# Shaping a nanobody against a DUF4440 protein

A tyrosine on one strand of the target offers a binder both an aromatic face and a hydrogen-bonding hydroxyl. The target is a DUF4440 domain-containing protein from Gammaproteobacteria, and the binder is a nanobody with binding loops CDR1, CDR2 and CDR3.

Target sequence: MSEILESEIREQEDNLRRAMLSSDIARLDQALAENLIFTNHLGQRVDKCMDLEAHKAGLLRLTSIELSGQRILVSGQNTAVVSVKADIEGTYSGHPAGGRFAFTRVWSKDSGQWQVIAAHSGIVA

Starting nanobody: QVQLVESGGGLVQAGGSLRLSCAASGNFDYDNTIGWYRQTPGSQRELVATIRNGIYFNAGNTNYVDSVKGRFTISGDNAKNTVYLQMSSLKPEDTAVYYCNLRAFDIVRRDEYDYWGQGTQVTVSS

Modelled complex:
């Protein structure tokens, strides 16, 4: 049971990664909860609308996302917490963007499909 | 509403060093660029240095006017909402009032907001 749910979350994490790389707005819209709470590496809060608009407007363009050290904690039947490191390359507003980041994401299936409801990112020194 | 308070100015001999601070107060979750500008009487404000704080995966891109490259370093401390300008090898021509500027960009509304500090005097004696 837990291994099946972990396999679903690994697939969702890969789908999210691919959607970010291609700036696939429809896939991102499906993967992110309407009330997403994301706190970034600067301590700023980023909501779903800001995230989608950054991709839609061409401000954020990611060219590489290499994941490592992924850990998945399934909680009950409808919740999972992911901890993962990402080596990221790309541009933001025409300037180089990227580096090594650690993410914690909370996935929920309460809406009927897996969506990210919370996330935090931090810079890995 | 954002307020910017500069500090660290003063009188220093040529070849000396000063560290300016720009403390931001208020609460904003925007893409932003923080910069230092300087002004002498009778002149327009001149860009000195900027640091860009993009909300996505950014490494803190910096930019400097040619006359200060290699002598001034801009840096940030997000835990204190503070940006610094480390000035070294100061010259008499660096004498000016130094202003902190924050330009914030609202990605969703495509609106830009511009905030200025009150300035801090830097005087470099020969």
């Amino acid at each position: 049971m837990s291994e099946i749910l972990e396999s679903e979350i690994r697939e969702q994490e890969d789908n999210l990664r691919r959607a970010m790389l291609s700036s696939d707005i429809a896939r991102l819209d499906q993967a992110l909860a309407e009330n997403l709470i994301f706190t970034n590496h600067l301590g700023q809060r980023v909501d779903k609308c800001m995230d989608l608009e950054a991709h839609k407007a061409g401000l954020l363009r990611l060219t590489s996302i290499e994941l490592s050290g992924q850990r998945i904690l399934v909680s009950g039947q409808n919740t999972a917490v992911v901890s993962v490191k990402a080596d990221i390359e790309g541009t933001y507003s025409g300037h180089p963007a990227g580096g090594r980041f650690a993410f914690t994401r909370v996935w929920s299936k309460d809406s009927g499909q897996w969506q990210v409801i919370a996330a935090h990112s931090g810079i890995v020194a | 509403q954002v307020q910017l308070v500069e500090s660290g100015g003063g009188l220093v001999q040529a070849g000396g060093s000063l560290r300016l601070s720009c403390a931001a107060s208020g609460n904003f979750d925007y893409d932003n660029t923080i910069g230092w500008y300087r002004q002498t009487p009778g002149s327009q404000r001149e860009l000195v240095a900027t640091i860009r704080n993009g909300i996505y995966f950014n490494a803190g891109n910096t930019n400097y006017v040619d006359s200060v490259k290699g002598r001034f370093t801009i840096s940030g401390d997000n835990a204190k909402n503070t940006v610094y300008l480390q000035m070294s090898s100061l010259k008499p021509e660096d004498t000016a009032v130094y202003y902190c500027n924050l330009r914030a960009f609202d990605i969703v509304r495509r609106d830009e907001y511009d905030y200025w500090g009150q300035g801090t005097q830097v005087t470099v004696s020969s």

Every structure and outcome here is computed, and none is measured. Each candidate alters the baseline, the best design so far.

## Candidate 1

Q: Binder Phe28 grazes target Gln44, while binder Tyr56 hydrogen-bonds to target Asp51 and lies against Val46, Ala54, Leu60 and Tyr92. Does Phe28→Leu/Tyr56→Ser cost any binding?

A: Yes, predicted binding falls sharply, and no reliable pose emerges. Serine probably cannot fill the ring's space, though either change could contribute.

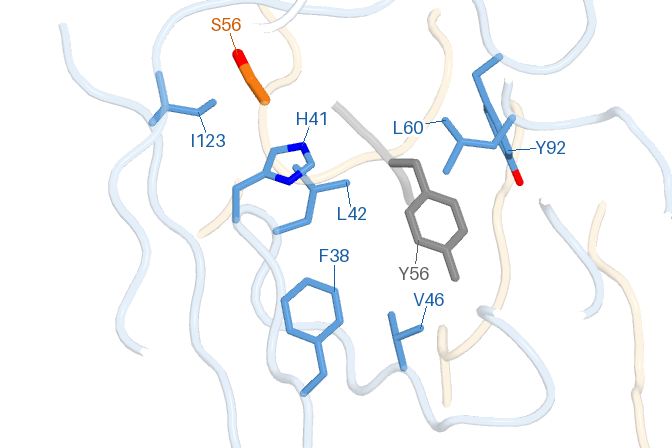
Tyr56→Ser near target Val46, Leu60 and Tyr92, with the old side chain gray, the new orange and target residues blue. Each close-up shows one of several predicted models, with close polar atoms joined by dashes; the discussion ignores those that don't recur across predictions.

## Candidate 2

Q: Binder Tyr30 bonds through its backbone to target Gln44, binder Asp31 hydrogen-bonds to target Tyr92, and binder Asn53 brushes target Leu42. Can Tyr30→Gln/Asp31→Trp/Asn53→Gln out-bind the baseline?

A: No, it is predicted to fall far short. Its placement is uncertain, but bulky tryptophan may disrupt the pairing with target Tyr92.

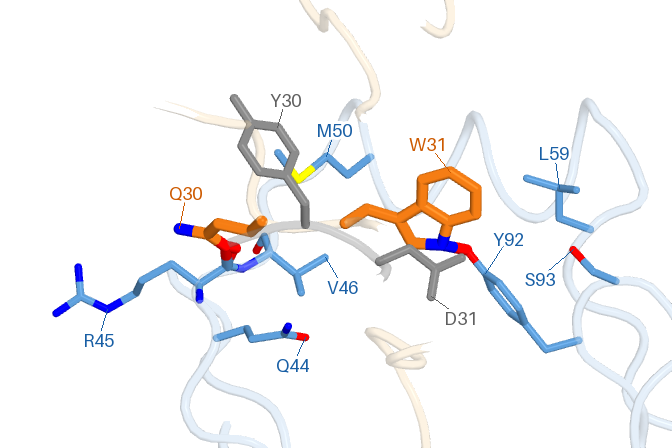
Tyr30→Gln/Asp31→Trp near target Gln44, Arg45 and Tyr92.

## Candidate 3

Q: Binder Asn32 skims target Gln44, and binder Ile107 rests on target Glu53 and Leu59. How does Asn32→Tyr/Ile107→Pro affect the favorability of binding?

A: It goes down steeply in the prediction, with no dependable pose. Proline may distort CDR3 beside the target's helix.

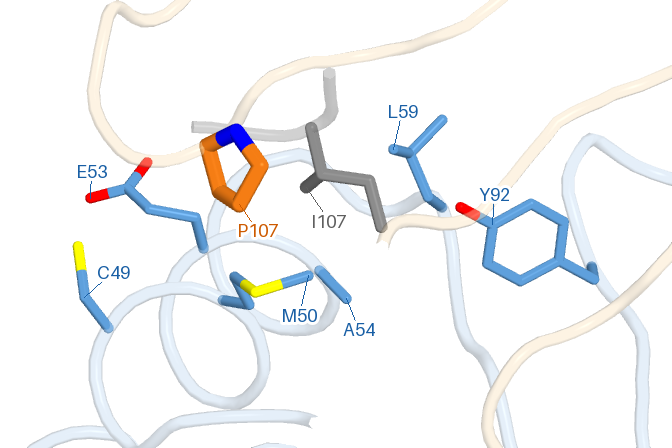
Ile107→Pro near target Met50, Glu53 and Leu59.

## Candidate 4

Q: Binder Asn32 grazes target Gln44, binder Tyr56 bonds to target Asp51, and binder Phe57 nestles among target Leu62, Ile88, Ala97, Phe101 and Phe103. Would binding be better or worse after Asn32→Asp/Tyr56→Gly/Phe57→Tyr?

A: Much worse, by prediction, and no convincing complex forms. Deleting one ring and adding a hydroxyl in a greasy pocket could both hurt.

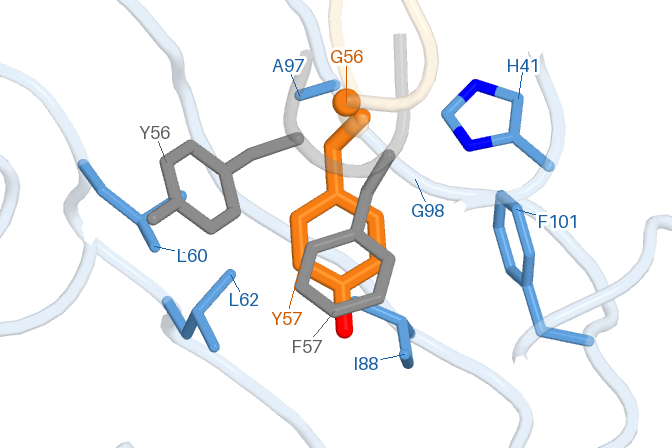
Tyr56→Gly/Phe57→Tyr near target Leu60, Leu62, Ile88 and Phe101.

## Candidate 5

Q: Binder Gly54 lightly meets target His41, Leu42 and Tyr92, while binder Tyr56 spans target Asp51 and Leu60. Which way does Gly54→Val/Tyr56→Thr shift affinity?

A: Downward, with a large predicted drop and no settled pose. Every smaller replacement for binder Tyr56 fares badly, suggesting that its ring matters, though none is tested alone.

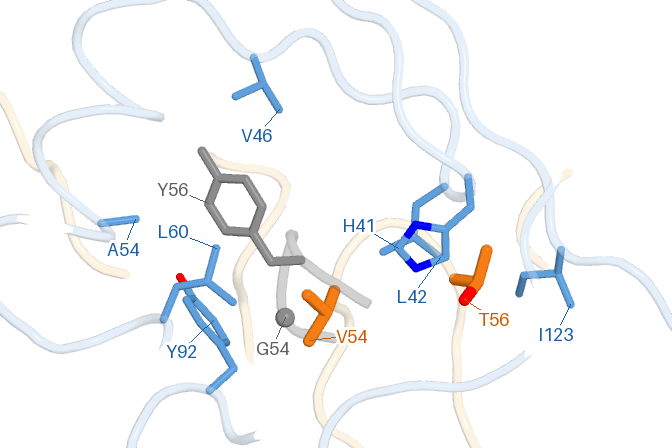
Gly54→Val/Tyr56→Thr near target His41, Leu60 and Tyr92.

## Candidate 6

Q: Binder Gly54 makes only glancing contact with target His41, Leu42 and Tyr92. Does Gly54→Asn outperform the baseline?

A: Yes, it is predicted to bind better and becomes the baseline. Asparagine settles against target Tyr92, and binder Phe57 gains contact with target Leu60 and Tyr92 and a backbone bond to target His41. This snugger fit seemingly outweighs contacts lost with target Val46, Ser93 and His95.

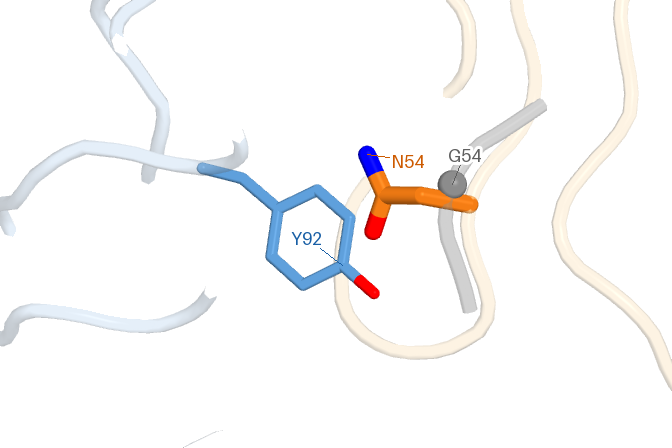
Gly54→Asn beside target Tyr92.

## Candidate 7

Q: Binder Arg52 now only brushes target His95. Does Arg52→Pro cost any binding?

A: Yes, predicted binding weakens. Proline makes no lasting target contact, but so faint a loss explains little. It may instead strain CDR2.

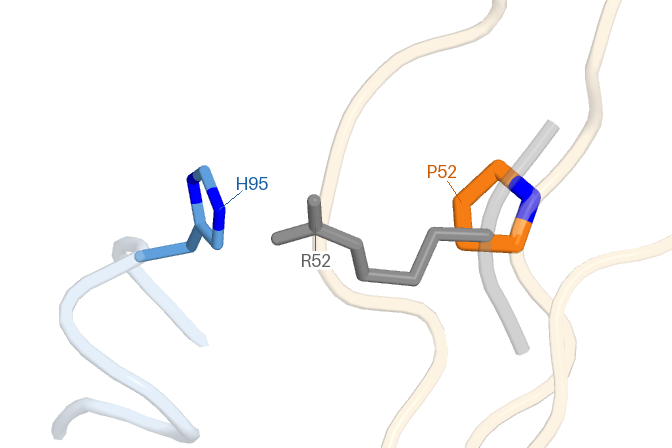
Arg52→Pro near target His95.

## Candidate 8

Q: Binder Asn32 skims target Gln44, while binder Ile55 touches target Val46 and bonds through its backbone to target Asn40. Can Asn32→Tyr/Ile55→Leu out-bind the baseline?

A: Yes, in the prediction, and both changes carry forward. Leucine keeps those contacts and also reaches target Gln44 and Met50, while tyrosine merely grazes target Leu42 and Gln44. Leucine's shape may fit better, though the effects are not separated.

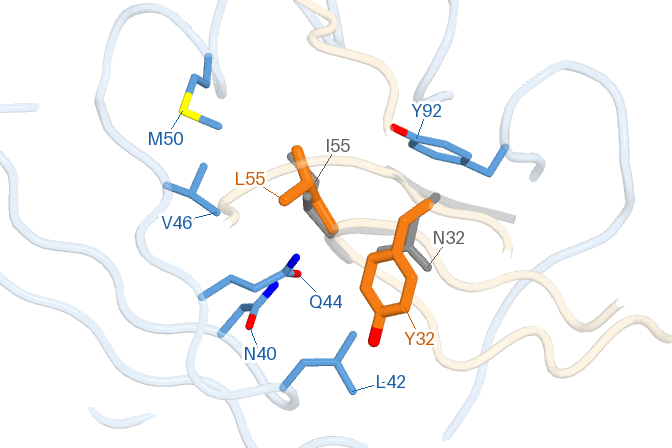
Asn32→Tyr/Ile55→Leu near target Leu42, Gln44, Val46 and Met50.

## Candidate 9

Q: Binder Phe28 bonds through its backbone to target Gln44, and binder Phe57 fills the hydrophobic pocket. How does Phe28→Asn/Phe57→Tyr affect the favorability of binding?

A: Computed favorability drops greatly. The backbone bond survives, while tyrosine trades contact with target Tyr92 and Ala97 for Phe103. Burying its hydroxyl may be costly.

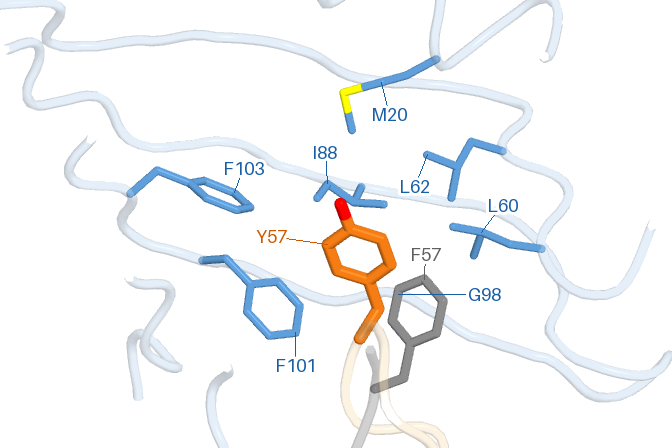
Phe57→Tyr among target Leu62, Ile88, Phe101 and Phe103.

## Candidate 10

Q: Binder Phe28 bonds to target Gln44, binder Arg52 grazes target His95, and binder Asn58 leans on target Ile123. Would binding be better or worse after Phe28→His/Arg52→Glu/Asn58→Pro?

A: Better, as modelled, giving a new baseline. Histidine keeps the backbone bond, glutamate has no persistent contact, and proline touches target Phe101 as well as Ile123. Proline may extend the nonpolar packing and steady the loop, but the credit cannot be divided.

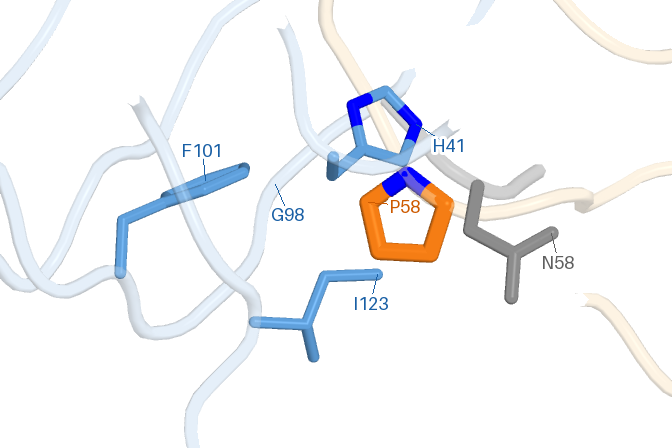
Asn58→Pro beside target Phe101 and Ile123.

## Candidate 11

Q: Binder Phe57 contacts target Leu60, Leu62, Ile88, Tyr92, Ala97, Gly98 and Phe101. Which way does Phe57→Gly shift affinity?

A: Sharply downward, by prediction. The backbone bond to target His41 remains, but the pocket packing vanishes, and binder Tyr32, Leu55 and Pro58 also lose contacts. The ring appears to anchor the surrounding interface.

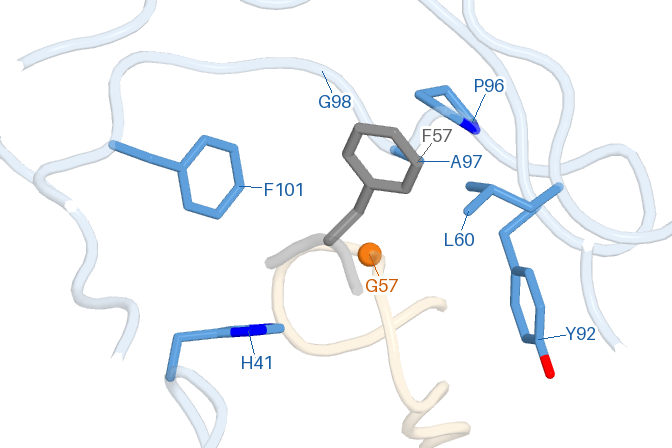
Phe57→Gly near target His41, Leu60, Tyr92 and Phe101.

## Candidate 12

Q: Binder Tyr32 rests on target Leu42, while binder Ala104 has no consistent target contact. Does Tyr32→Phe/Ala104→Leu outperform the baseline?

A: Yes, predicted binding improves, and both changes stay. Phenylalanine still meets target Leu42, leucine makes no stable contact, and binder His28 gains a hydrogen bond to target Gln44. The hydroxyl seems dispensable, but contacts at the changed positions do not explain the gain.

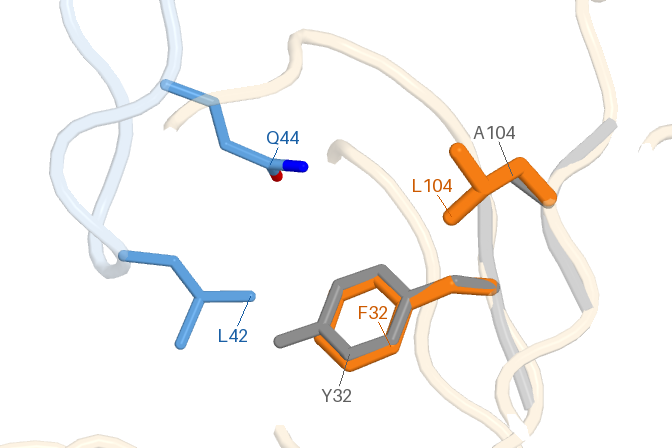
Tyr32→Phe/Ala104→Leu with target Leu42 and Gln44.

## Candidate 13

Q: Binder Asp29 hydrogen-bonds to the backbone of target Arg45, and binder Phe57 occupies the pocket. Does Asp29→Trp/Phe57→Tyr cost any binding?

A: Yes, the predicted loss is large, with no trustworthy pose. Tryptophan cannot accept a hydrogen bond as aspartate does, and the added hydroxyl is again suspect.

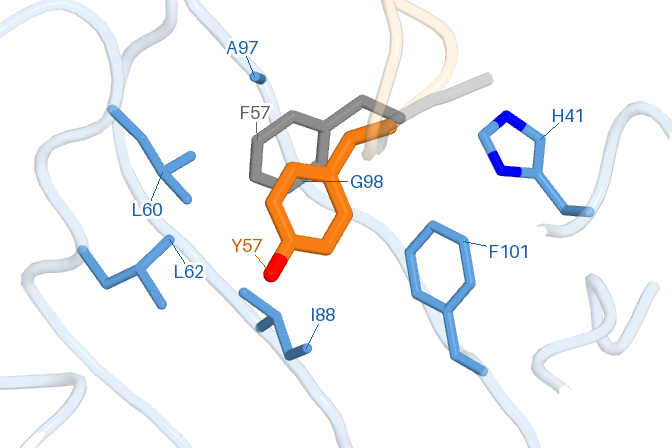
Phe57→Tyr near target Leu60, Leu62, Ile88 and Phe101.

## Candidate 14

Q: Binder Phe57 reaches target Leu60, Leu62 and Ile88, while binder Val108 meets target Cys49, Met50 and Glu53. Can Phe57→Val/Val108→Met out-bind the baseline?

A: No, its computed binding falls far short. Methionine keeps the helix contacts, but the new valine packs against only target Ala97 and Phe101. Though hydrophobic, it is probably too short for the pocket.

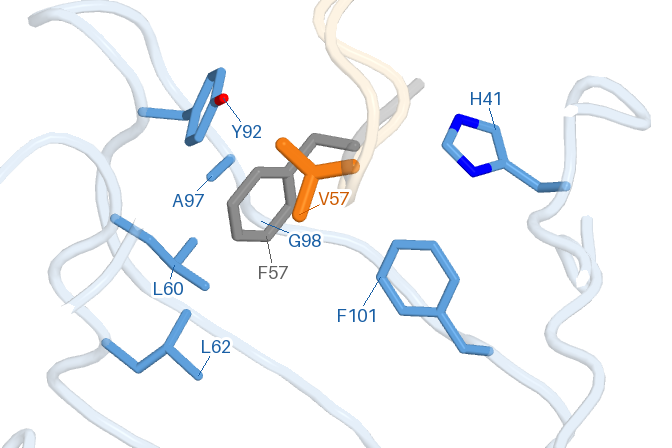
Phe57→Val near target Leu62, Ala97 and Phe101.

## Candidate 15

Q: Binder Asp31 touches and hydrogen-bonds to target Tyr92. How does Asp31→Tyr affect the favorability of binding?

A: It is predicted to go far down. The ring lies against target Leu59 and Tyr92 without that hydrogen bond. Binder His28 loses a bond to target Gln44, and binder Asp29 releases target Arg45. New bonds from CDR2 apparently cannot offset a loosened CDR1.

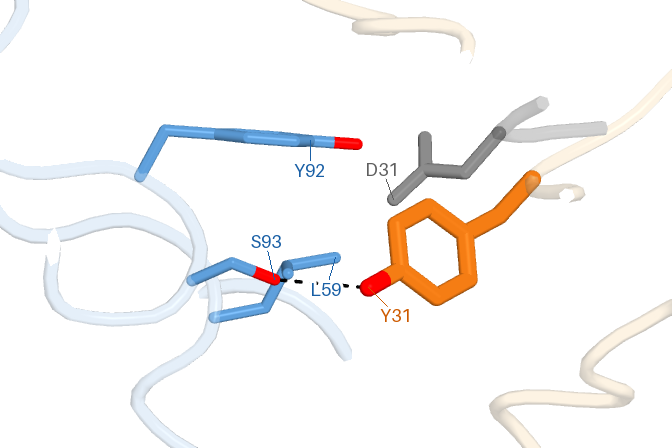
Asp31→Tyr near target Leu59, Tyr92 and Ser93.

## Candidate 16

Q: Binder Asn54 sits against target Tyr92, and binder Pro58 against target Phe101 and Ile123. Would binding be better or worse after Asn54→Thr/Pro58→Tyr?

A: Far worse, as modelled. Threonine still meets target Tyr92, but tyrosine keeps only target Ile123, and binder Val108 loses target Glu53. Removing proline or adding a branched residue may unsettle CDR2.

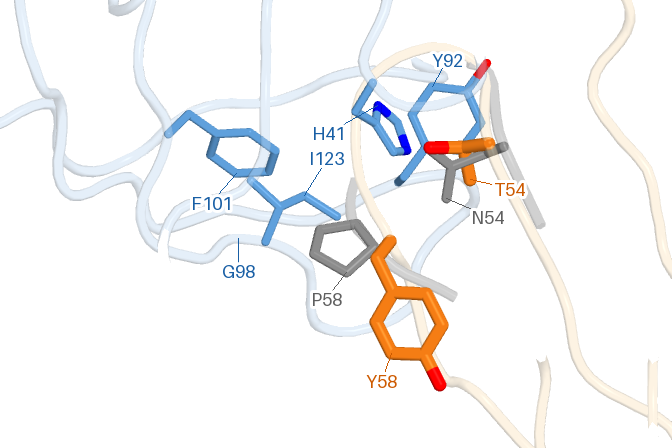
Asn54→Thr/Pro58→Tyr near target Tyr92, Phe101 and Ile123.

## Candidate 17

Q: Binder Phe32 leans on target Leu42, and binder Arg110 forms a salt bridge with target Glu53. Which way does Phe32→Gly/Arg110→Leu shift affinity?

A: Downward, and the expected drop is large. Glycine loses contact, leucine only skims target Glu53 and Ala57, and contacts with target Gln44 thin out. Losing the ring and the charge pair may both contribute.

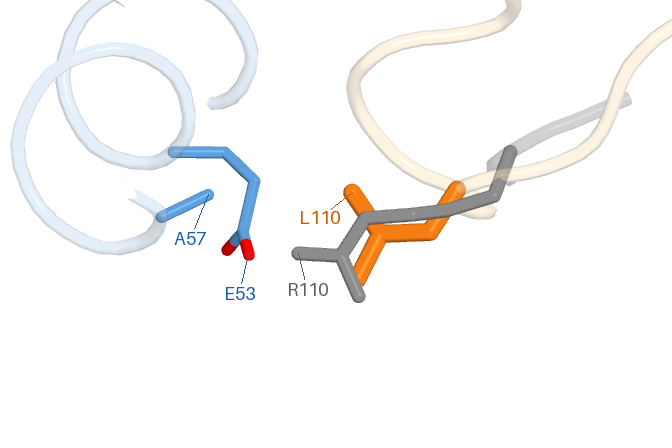
Arg110→Leu near target Glu53 and Ala57.

## The resulting design

Candidate 12 is the best overall and is predicted to bind far better than the start. It carries Phe28→His/Asn32→Phe/Arg52→Glu/Gly54→Asn/Ile55→Leu/Asn58→Pro/Ala104→Leu.

Final sequence: QVQLVESGGGLVQAGGSLRLSCAASGNHDYDFTIGWYRQTPGSQRELVATIENNLYFPAGNTNYVDSVKGRFTISGDNAKNTVYLQMSSLKPEDTAVYYCNLRLFDIVRRDEYDYWGQGTQVTVSS

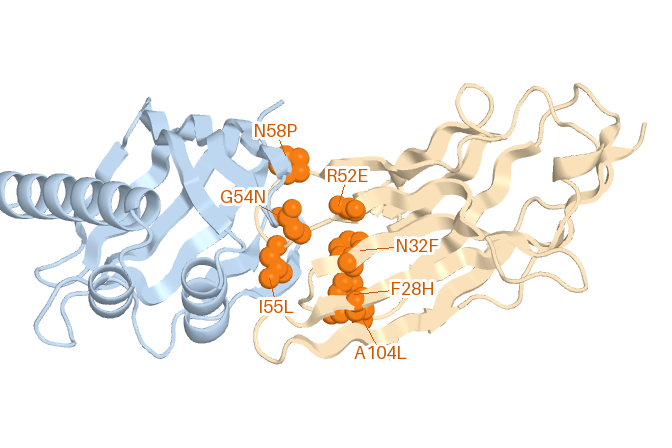
The final complex, with the target pale blue, the binder pale orange and side chains that differ from the start as orange spheres.

## What this target wants

The predictions favor an aromatic core in the binder's CDR2: Phe57 fills the pocket around target Leu62, Ile88 and Phe101, while binder Tyr56 combines ring packing with a bond to target Asp51. Around this core, they favor binder Asn54 against target Tyr92, binder Leu55 against target Val46 and binder Pro58 against target Phe101 and Ile123.

In CDR1, they favor polar side chains at binder positions 28, 29 and 31, bonding to target Gln44, Arg45 and Tyr92 respectively, and a ring at 32 against target Leu42. In CDR3, the binder's nonpolar Ile107 and Val108 cover the target's helix, and its Arg110 pairs with target Glu53.

Single changes in the binder argue against glycine at 57, tyrosine at 31 and proline at 52. Combined changes suggest, less firmly, avoiding tyrosine or valine at 57, small residues at 56, proline at 107, and the loss of Pro58, the ring at 32 or the charge at 110.